User: Which surface of fatty acid-binding protein 5 does this nanobody cover?

Target: MAIDAFLGKWCLISSEGFDEYMKELGVGMAMRKMGSMAKPDVYIIKDGDTITVKTESTFKTSQFSFKLGEKFEENTLDGRKTQTLVSLKDDGSLIQEQEWDGKKTIITRKLVDGQLVVECDMNGIKCVRVYQKA

Starting nanobody: QVQLVESGGGMVQPGGSLRLSCAASGFISSIIGMSWVRRAPGKGPEWVSTISSNGSFINYADSVKGRFTISRDNAKNTLYLQMNSLKPEDTALYYCAAATFDDDKDHWGQGTQVTVSS

Modelled complex:
Amino acid sequence: MAIDAFLGKWCLISSEGFDEYMKELGVGMAMRKMGSMAKPDVYIIKDGDTITVKTESTFKTSQFSFKLGEKFEENTLDGRKTQTLVSLKDDGSLIQEQEWDGKKTIITRKLVDGQLVVECDMNGIKCVRVYQKA
Amino acid sequence: QVQLVESGGGMVQPGGSLRLSCAASGFISSIIGMSWVRRAPGKGPEWVSTISSNGSFINYADSVKGRFTISRDNAKNTLYLQMNSLKPEDTALYYCAAATFDDDKDHWGQGTQVTVSS
Repeated sequence: MAIDAFLGKWCLISSEGFDEYMKELGVGMAMRKMGSMAKPDVYIIKDGDTITVKTESTFKTSQFSFKLGEKFEENTLDGRKTQTLVSLKDDGSLIQEQEWDGKKTIITRKLVDGQLVVECDMNGIKCVRVYQKA
Repeated sequence: QVQLVESGGGMVQPGGSLRLSCAASGFISSIIGMSWVRRAPGKGPEWVSTISSNGSFINYADSVKGRFTISRDNAKNTLYLQMNSLKPEDTALYYCAAATFDDDKDHWGQGTQVTVSS
């Protein structure tokens, strides 16, 4: 039920703080400027208990698959290799925790008025990206 | 591995023009976008312009809009920066940078010096 509300194609409509967040992650300047100009589509797909998040842009495509509550190794769009855990909170939020090299970032996905709100936090540097259902 | 070599820098008077080049070699098929970045004396790096590898997406820093034009020649694997109406504030070491799909870090050239003075 709660995870099913996230499924589908989501198109980016607004972005705040993304360059600053990517810089805190260690992303190089050329890649950050490419990323800030991109307007990706995000697909969230379920097959049984496996969930796939696929991000497509003109510049780069990446995806990762997981089961809720099970740690996995993620190759991120920005080139990190992380130990990742995705869980669903009681309030319906989808929480993605990424750990690598002694560092941690948290990505929170919420549904607000039919929009997907993605909040990223690295060391207190926050980014908010909003998607609408396609 | 990608290698980048900048050229075309020099000394010009205010109001003058220069065209910078950046020749790319090595694993160039991995490049998804390229940028110009400059570093003025005593200052940190300043992003100037970015172009995607297919040329469909171009952007400029506000300080150079209308004066600088980024372009590329895919047949020669060369990035260009046409700099017009140069000002003393444009004096800097200009670097070419490339983003690649197989590496999480940018690739950089060694830079070419541009000096705008009377």

Reply: It covers a methionine-rich helix of the target, from Met29 to Met37, together with the preceding Gly28 and nearby Phe59 and Gly79. Numbering is sequential along each chain and follows no antibody scheme. All structures and binding changes here come from computation on modelled interfaces, not from measurement. Each variant is compared with the reference, meaning the best design so far.

User: Is Ala99→Val in the nanobody bad news for binding?

Reply: Yes, predicted binding weakens. Ala99 in CDR3 rests against the target's Ala30 and Met31, and with valine there is no reliable bound arrangement. A branched side chain may not fit so close to the helix. The starting design remains the reference.

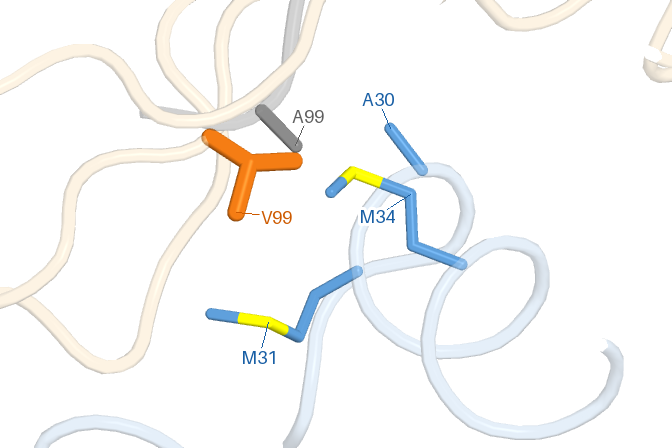
Ala99→Val, with the old side chain in gray, the new one in orange and target residues Ala30, Met31 and Met34 in blue. Only one of the repeated predictions is pictured each time, with dashes for its possible hydrogen bonds; the text counts only contacts that most of the models share.

User: If the Asp104→Tyr variant were built, would it beat the reference?

Reply: Most likely, yes: it is predicted to bind better and becomes the reference. Asp104 in CDR3 touches only the target's Gly79. Tyrosine lies against target residues Gly26, Val27, Gly79, Arg80 and Trp100, hydrogen-bonds to Trp100 and Asp101, and pairs its backbone with those of Gly28 and Gly79. Elsewhere, the binder's Asn54 gains a hydrogen bond to the target's Thr58 backbone, while the binder's Asp106 loses one to Met31. The large ring with its polar tip probably reaches surface that aspartate cannot.

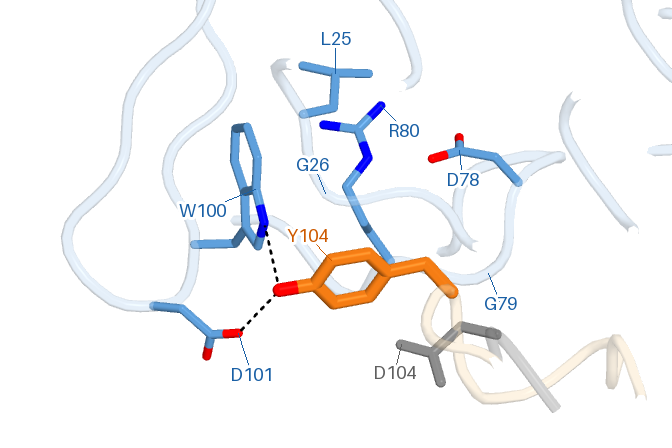
Asp104→Tyr among target residues Gly26, Gly79, Arg80, Trp100 and Asp101.

User: Does Tyr104→Thr improve binding to the target?

Reply: No, it is a predicted regression. Threonine keeps the backbone bond to the target's Gly28 and still meets Gly79 and Arg80, but it loses Gly26, Val27, Trp100 and Asp101. A hydroxyl on a short side chain seems to be no substitute for tyrosine's reach.

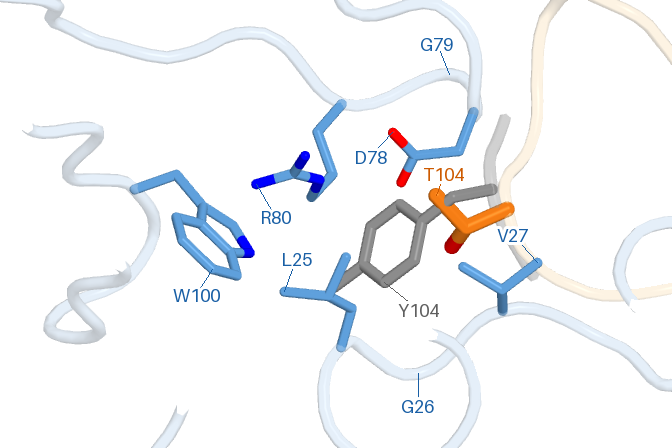
Tyr104→Thr with target residues Gly26, Val27, Gly79, Arg80 and Trp100.

User: True or false: Thr50→Val would boost affinity.

Reply: False; predicted affinity stays about level. In the reference, Thr50 in CDR2 contacts the target's Lys33, whereas valine contacts Met34, which the binder's Ile32 in turn lets go. The two side chains have similar shapes, and the change looks like an even trade of contacts. Threonine is kept.

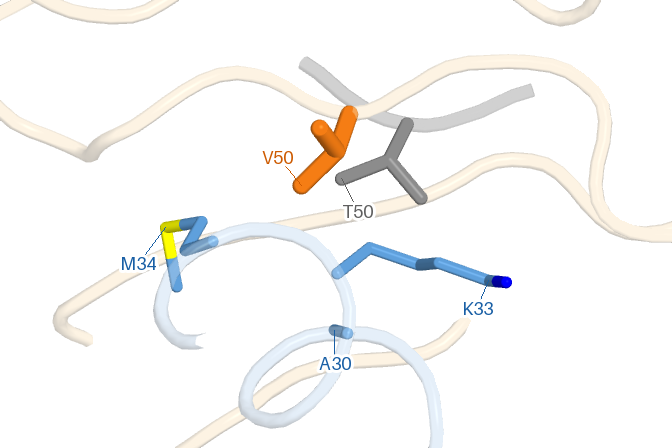
Thr50→Val beside target residues Ala30, Lys33 and Met34.

User: Is Tyr104→Val bad news for the nanobody's binding?

Reply: Yes, modelled binding is weaker. Valine touches the target's Gly26 and Arg80 and retains the backbone bond to Gly28, but gives up tyrosine's contacts with Val27, Gly79, Trp100 and Asp101. A small hydrophobic group apparently covers too little of this patch.

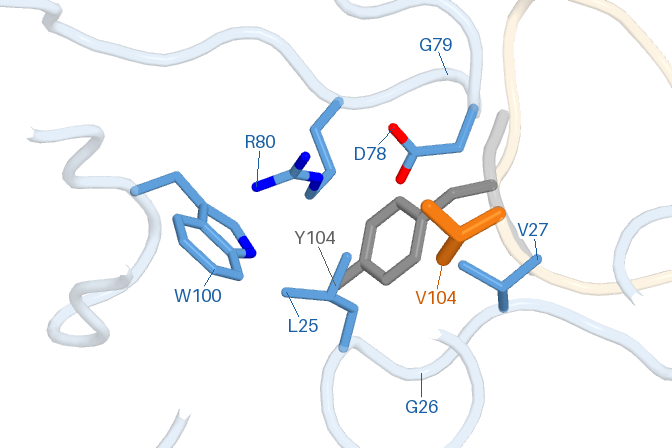
Tyr104→Val with target residues Gly26, Val27, Gly79, Arg80 and Trp100.

User: Assuming Asp106→Phe were made, would it bind better than the reference?

Reply: Probably not; it is expected to fall far short. Asp106 in CDR3 sits against the target's Gly28 and hydrogen-bonds to the backbone of Met29, where the helix begins. The first turn of a helix exposes backbone NH groups that suit a carboxylate. Phenylalanine cannot accept those bonds, which may be why this variant has no dependable placement on the target.

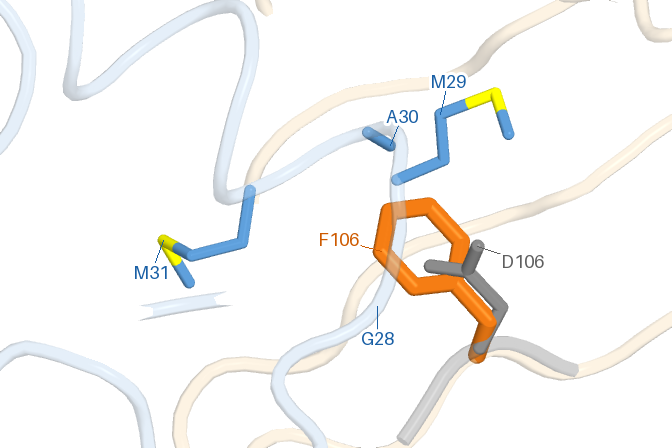
Asp106→Phe, overlaid on the reference pose, with target residues Gly28, Met29, Ala30 and Met31.

User: Does Asp106→Tyr represent an improvement?

Reply: No, the prediction is a large regression. No trustworthy complex emerges, so there are no new contacts to set against aspartate's hold on the target's Gly28 and Met29. Tyrosine can form hydrogen bonds, but its hydroxyl is uncharged and sits beyond a bulky ring, presumably a poor fit for the helix tip.

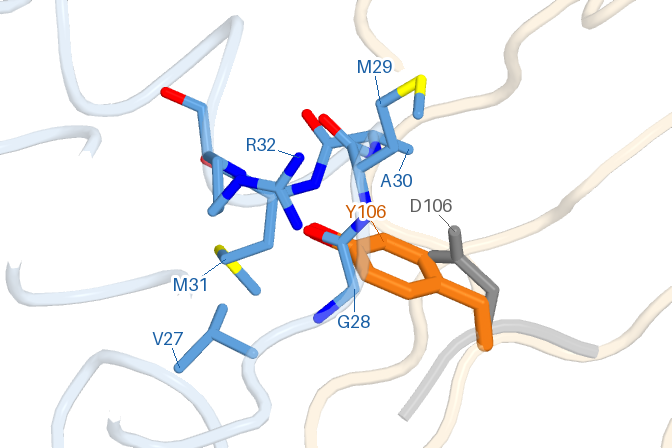
Asp106→Tyr, overlaid on the reference pose, with target residues Val27 through Arg32.

User: True or false: Gly33→Thr would raise affinity for the target.

Reply: False; computed affinity goes down. The binder's Gly33 in CDR1 only grazes the target's Ala30 and Met34, while threonine settles against Met34 and Phe59. Some other contacts form, but the binder's Trp47, Asn54 and Phe57 lose theirs with the target's Met29, Thr58 and Met34, respectively. The added bulk may shift the surrounding interface at a net cost, and glycine stays.

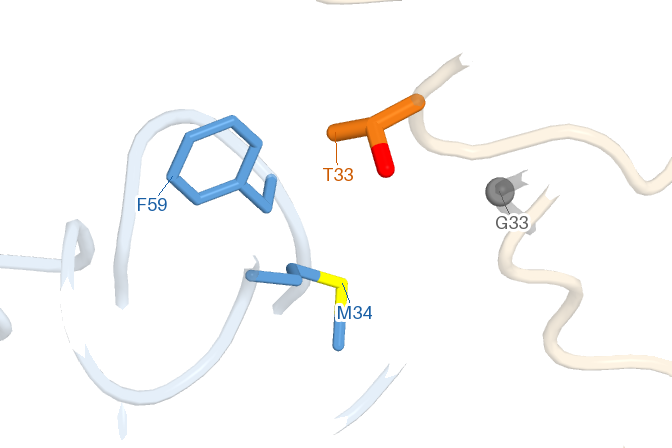
Gly33→Thr beside target residues Met34 and Phe59.

User: Would Tyr104→Asn be bad news for binding?

Reply: Yes, it is predicted to bind less well. Asparagine meets the target's Val27 and Asp78 and keeps the backbone bond to Gly28, but lacks tyrosine's links to Gly79, Arg80, Trp100 and Asp101. Threonine and valine also keep that backbone bond, so tyrosine's advantage probably lies in its larger side chain.

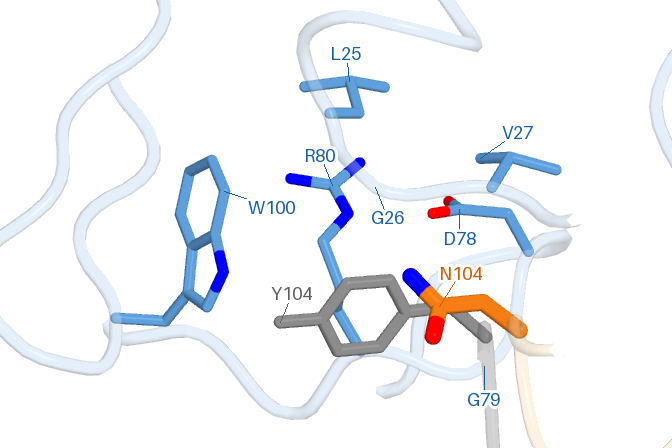
Tyr104→Asn with target residues Val27, Asp78, Gly79, Arg80 and Trp100.

User: If Ser35→Trp were built, would it outdo the reference?

Reply: Probably not; its predicted binding is far weaker. Ser35 in CDR1 lies against the target's Ala30, and the tryptophan variant cannot be placed with confidence. The likely reason is that the double ring needs more room than the helix leaves.

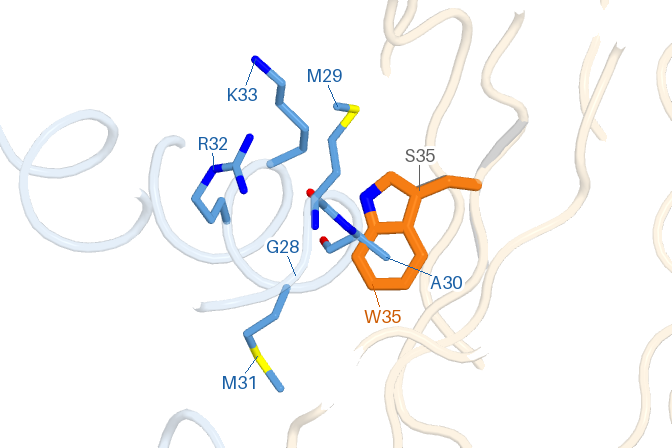
Ser35→Trp, overlaid on the reference pose, with target residues Gly28 through Lys33.

User: Is the Asp106→Glu variant an improvement in binding?

Reply: No, it is a large computed regression. Where aspartate bonds to the backbone of the target's Met29, glutamate bonds to those of Gly28, Met29, Ala30 and Met31. Other contacts are both gained and lost, with the binder's Ile32 and Trp47 leaving the target's Met31 and Met29. The contacts do not readily explain so large a drop. The charge is unchanged, so perhaps the extra length strains the fit.

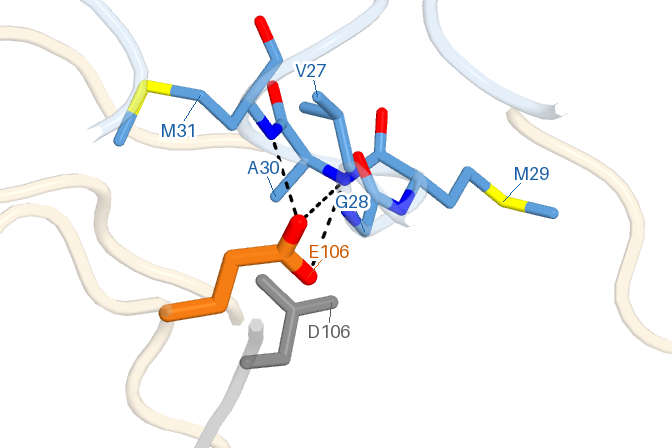
Asp106→Glu with target residues Val27 through Met31.

User: True or false: Phe101→Tyr would strengthen binding.

Reply: False; expected affinity is about the same. Phe101 in CDR3 just brushes the target's Lys60 and Gly79. Tyrosine rests on Lys60 and hydrogen-bonds to it through its own backbone rather than the new hydroxyl. These contacts appear to add little, and the reference keeps phenylalanine.

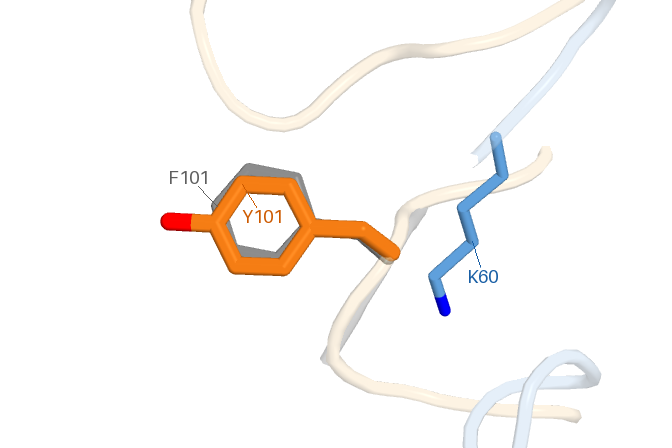
Phe101→Tyr beside target residue Lys60.

User: Is Ser52→Arg bad news for binding?

Reply: Yes, predicted affinity falls. Ser52 in CDR2 hardly reaches the target's Met34. Arginine lies against the target's Phe59 and bonds to the backbones of Thr58 and Phe59, while the binder's Asn54 loses its bond to Thr58. That loss, with the cost of pinning down a long charged side chain, may outweigh the gains.

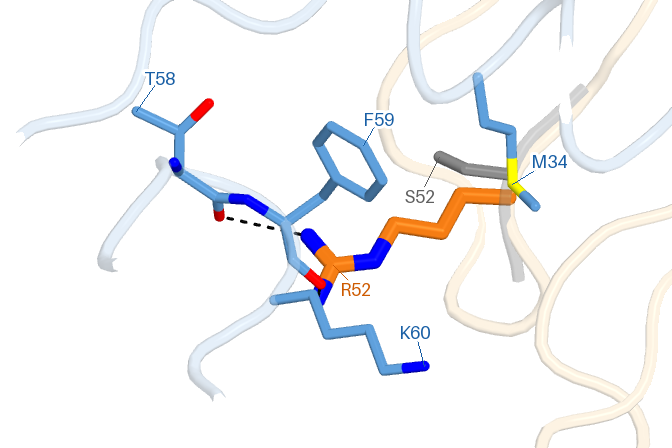
Ser52→Arg with target residues Met34, Thr58, Phe59 and Lys60.

User: Assuming Asp106→Gln were built, would it beat the reference?

Reply: Probably not; it is predicted to fall far behind. Aspartate fits against the target's Gly28 and Met29, but glutamine yields no convincing bound structure. It has glutamate's extra length and lacks the charge. Since every replacement tried here fares badly, the helix tip seems to call for a short carboxylate.

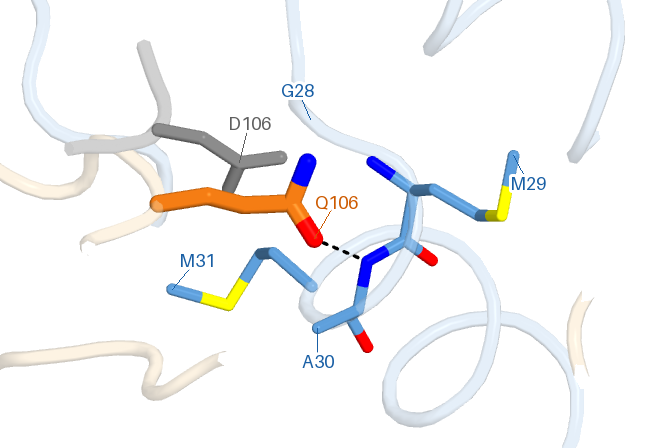
Asp106→Gln with target residues Gly28, Met29, Ala30 and Met31.

User: Does Ile32→Tyr improve binding?

Reply: No, the modelled result is a large regression. Ile32 in CDR1 nestles against the target's Met31 and Met34, a natural match of hydrophobic side chains. With tyrosine the binding position becomes uncertain, possibly because the longer, rigid ring and its hydroxyl fit poorly among the methionines.

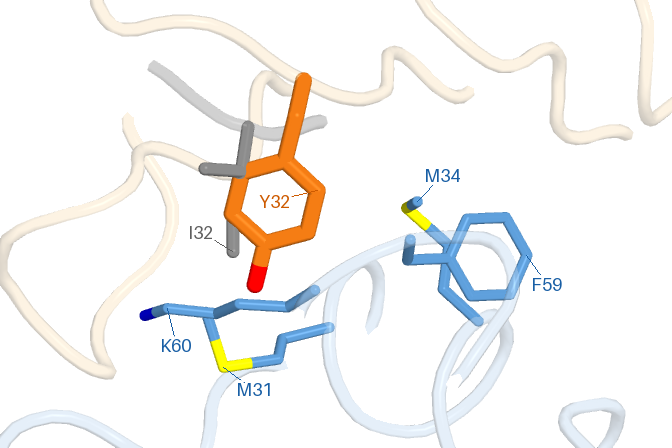
Ile32→Tyr with target residues Met31, Met34, Phe59 and Lys60.

User: True or false: Ser35→Ile would boost affinity.

Reply: True, predicted affinity goes up, and this variant becomes the reference. Serine touches only the target's Ala30, whereas isoleucine spans Met29, Ala30 and Lys33. The binder's Pro45 also gains contact with Met29, although its Asn54 and Phe57 lose their links to the target's Thr58 and Met34. A medium-sized hydrophobic side chain plausibly fills a space that serine leaves open and tryptophan overfills.

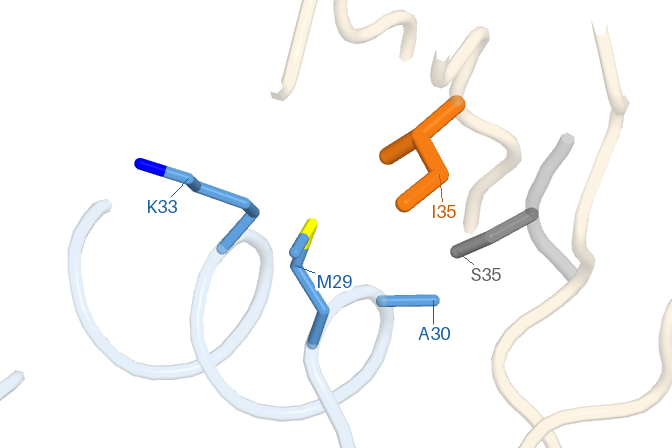
Ser35→Ile beside target residues Met29, Ala30 and Lys33.

User: Which design is best overall?

Reply: The one carrying Asp104→Tyr + Ser35→Ile. It is predicted to bind far better than the starting nanobody, with moderate confidence in the modelled interface.

Final nanobody: QVQLVESGGGMVQPGGSLRLSCAASGFISSIIGMIWVRRAPGKGPEWVSTISSNGSFINYADSVKGRFTISRDNAKNTLYLQMNSLKPEDTALYYCAAATFDDYKDHWGQGTQVTVSS

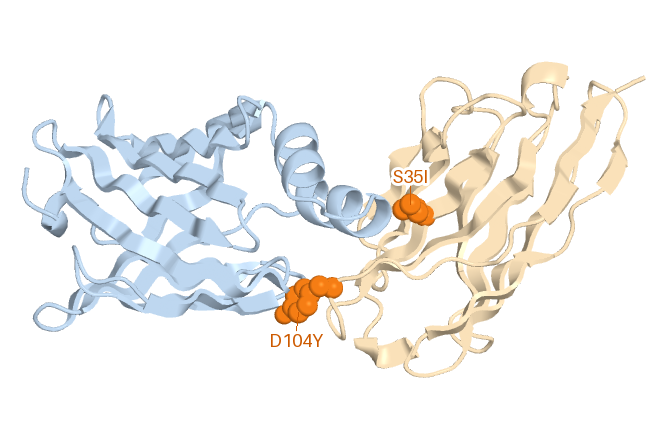
The whole final complex, with the target in pale blue, the binder in pale orange and the binder's Ile35 and Tyr104 as orange spheres.

User: What does this target want from a binder?

Reply: The predictions favor a short carboxylate at the start of the target's helix and closely fitted hydrophobic groups along its face. In the final design, the binder's Asp106 bonds to the backbones of the target's Met29, Ala30 and Met31. The binder's Ile32 covers the target's Met31, Met34 and Phe59, and its Ile35 covers Met29, Ala30 and Lys33. Binder residues Pro45, Trp47, Thr50 and Phe57 add packing along the helix.

At binder position 104, the predictions prefer tyrosine to every smaller residue tried. Its exact partners are less certain, since in the final complex it touches only the target's Asp78 and Gly79. They also favor keeping the binder's Gly33, Ser52 and Ala99 small, while Thr50→Val and Phe101→Tyr make little difference.

The substitutions most to avoid are longer or aromatic residues at 106, tyrosine at 32 and tryptophan at 35. As glutamate at 106 and arginine at 52 show, extra hydrogen bonds alone do not ensure better predicted binding.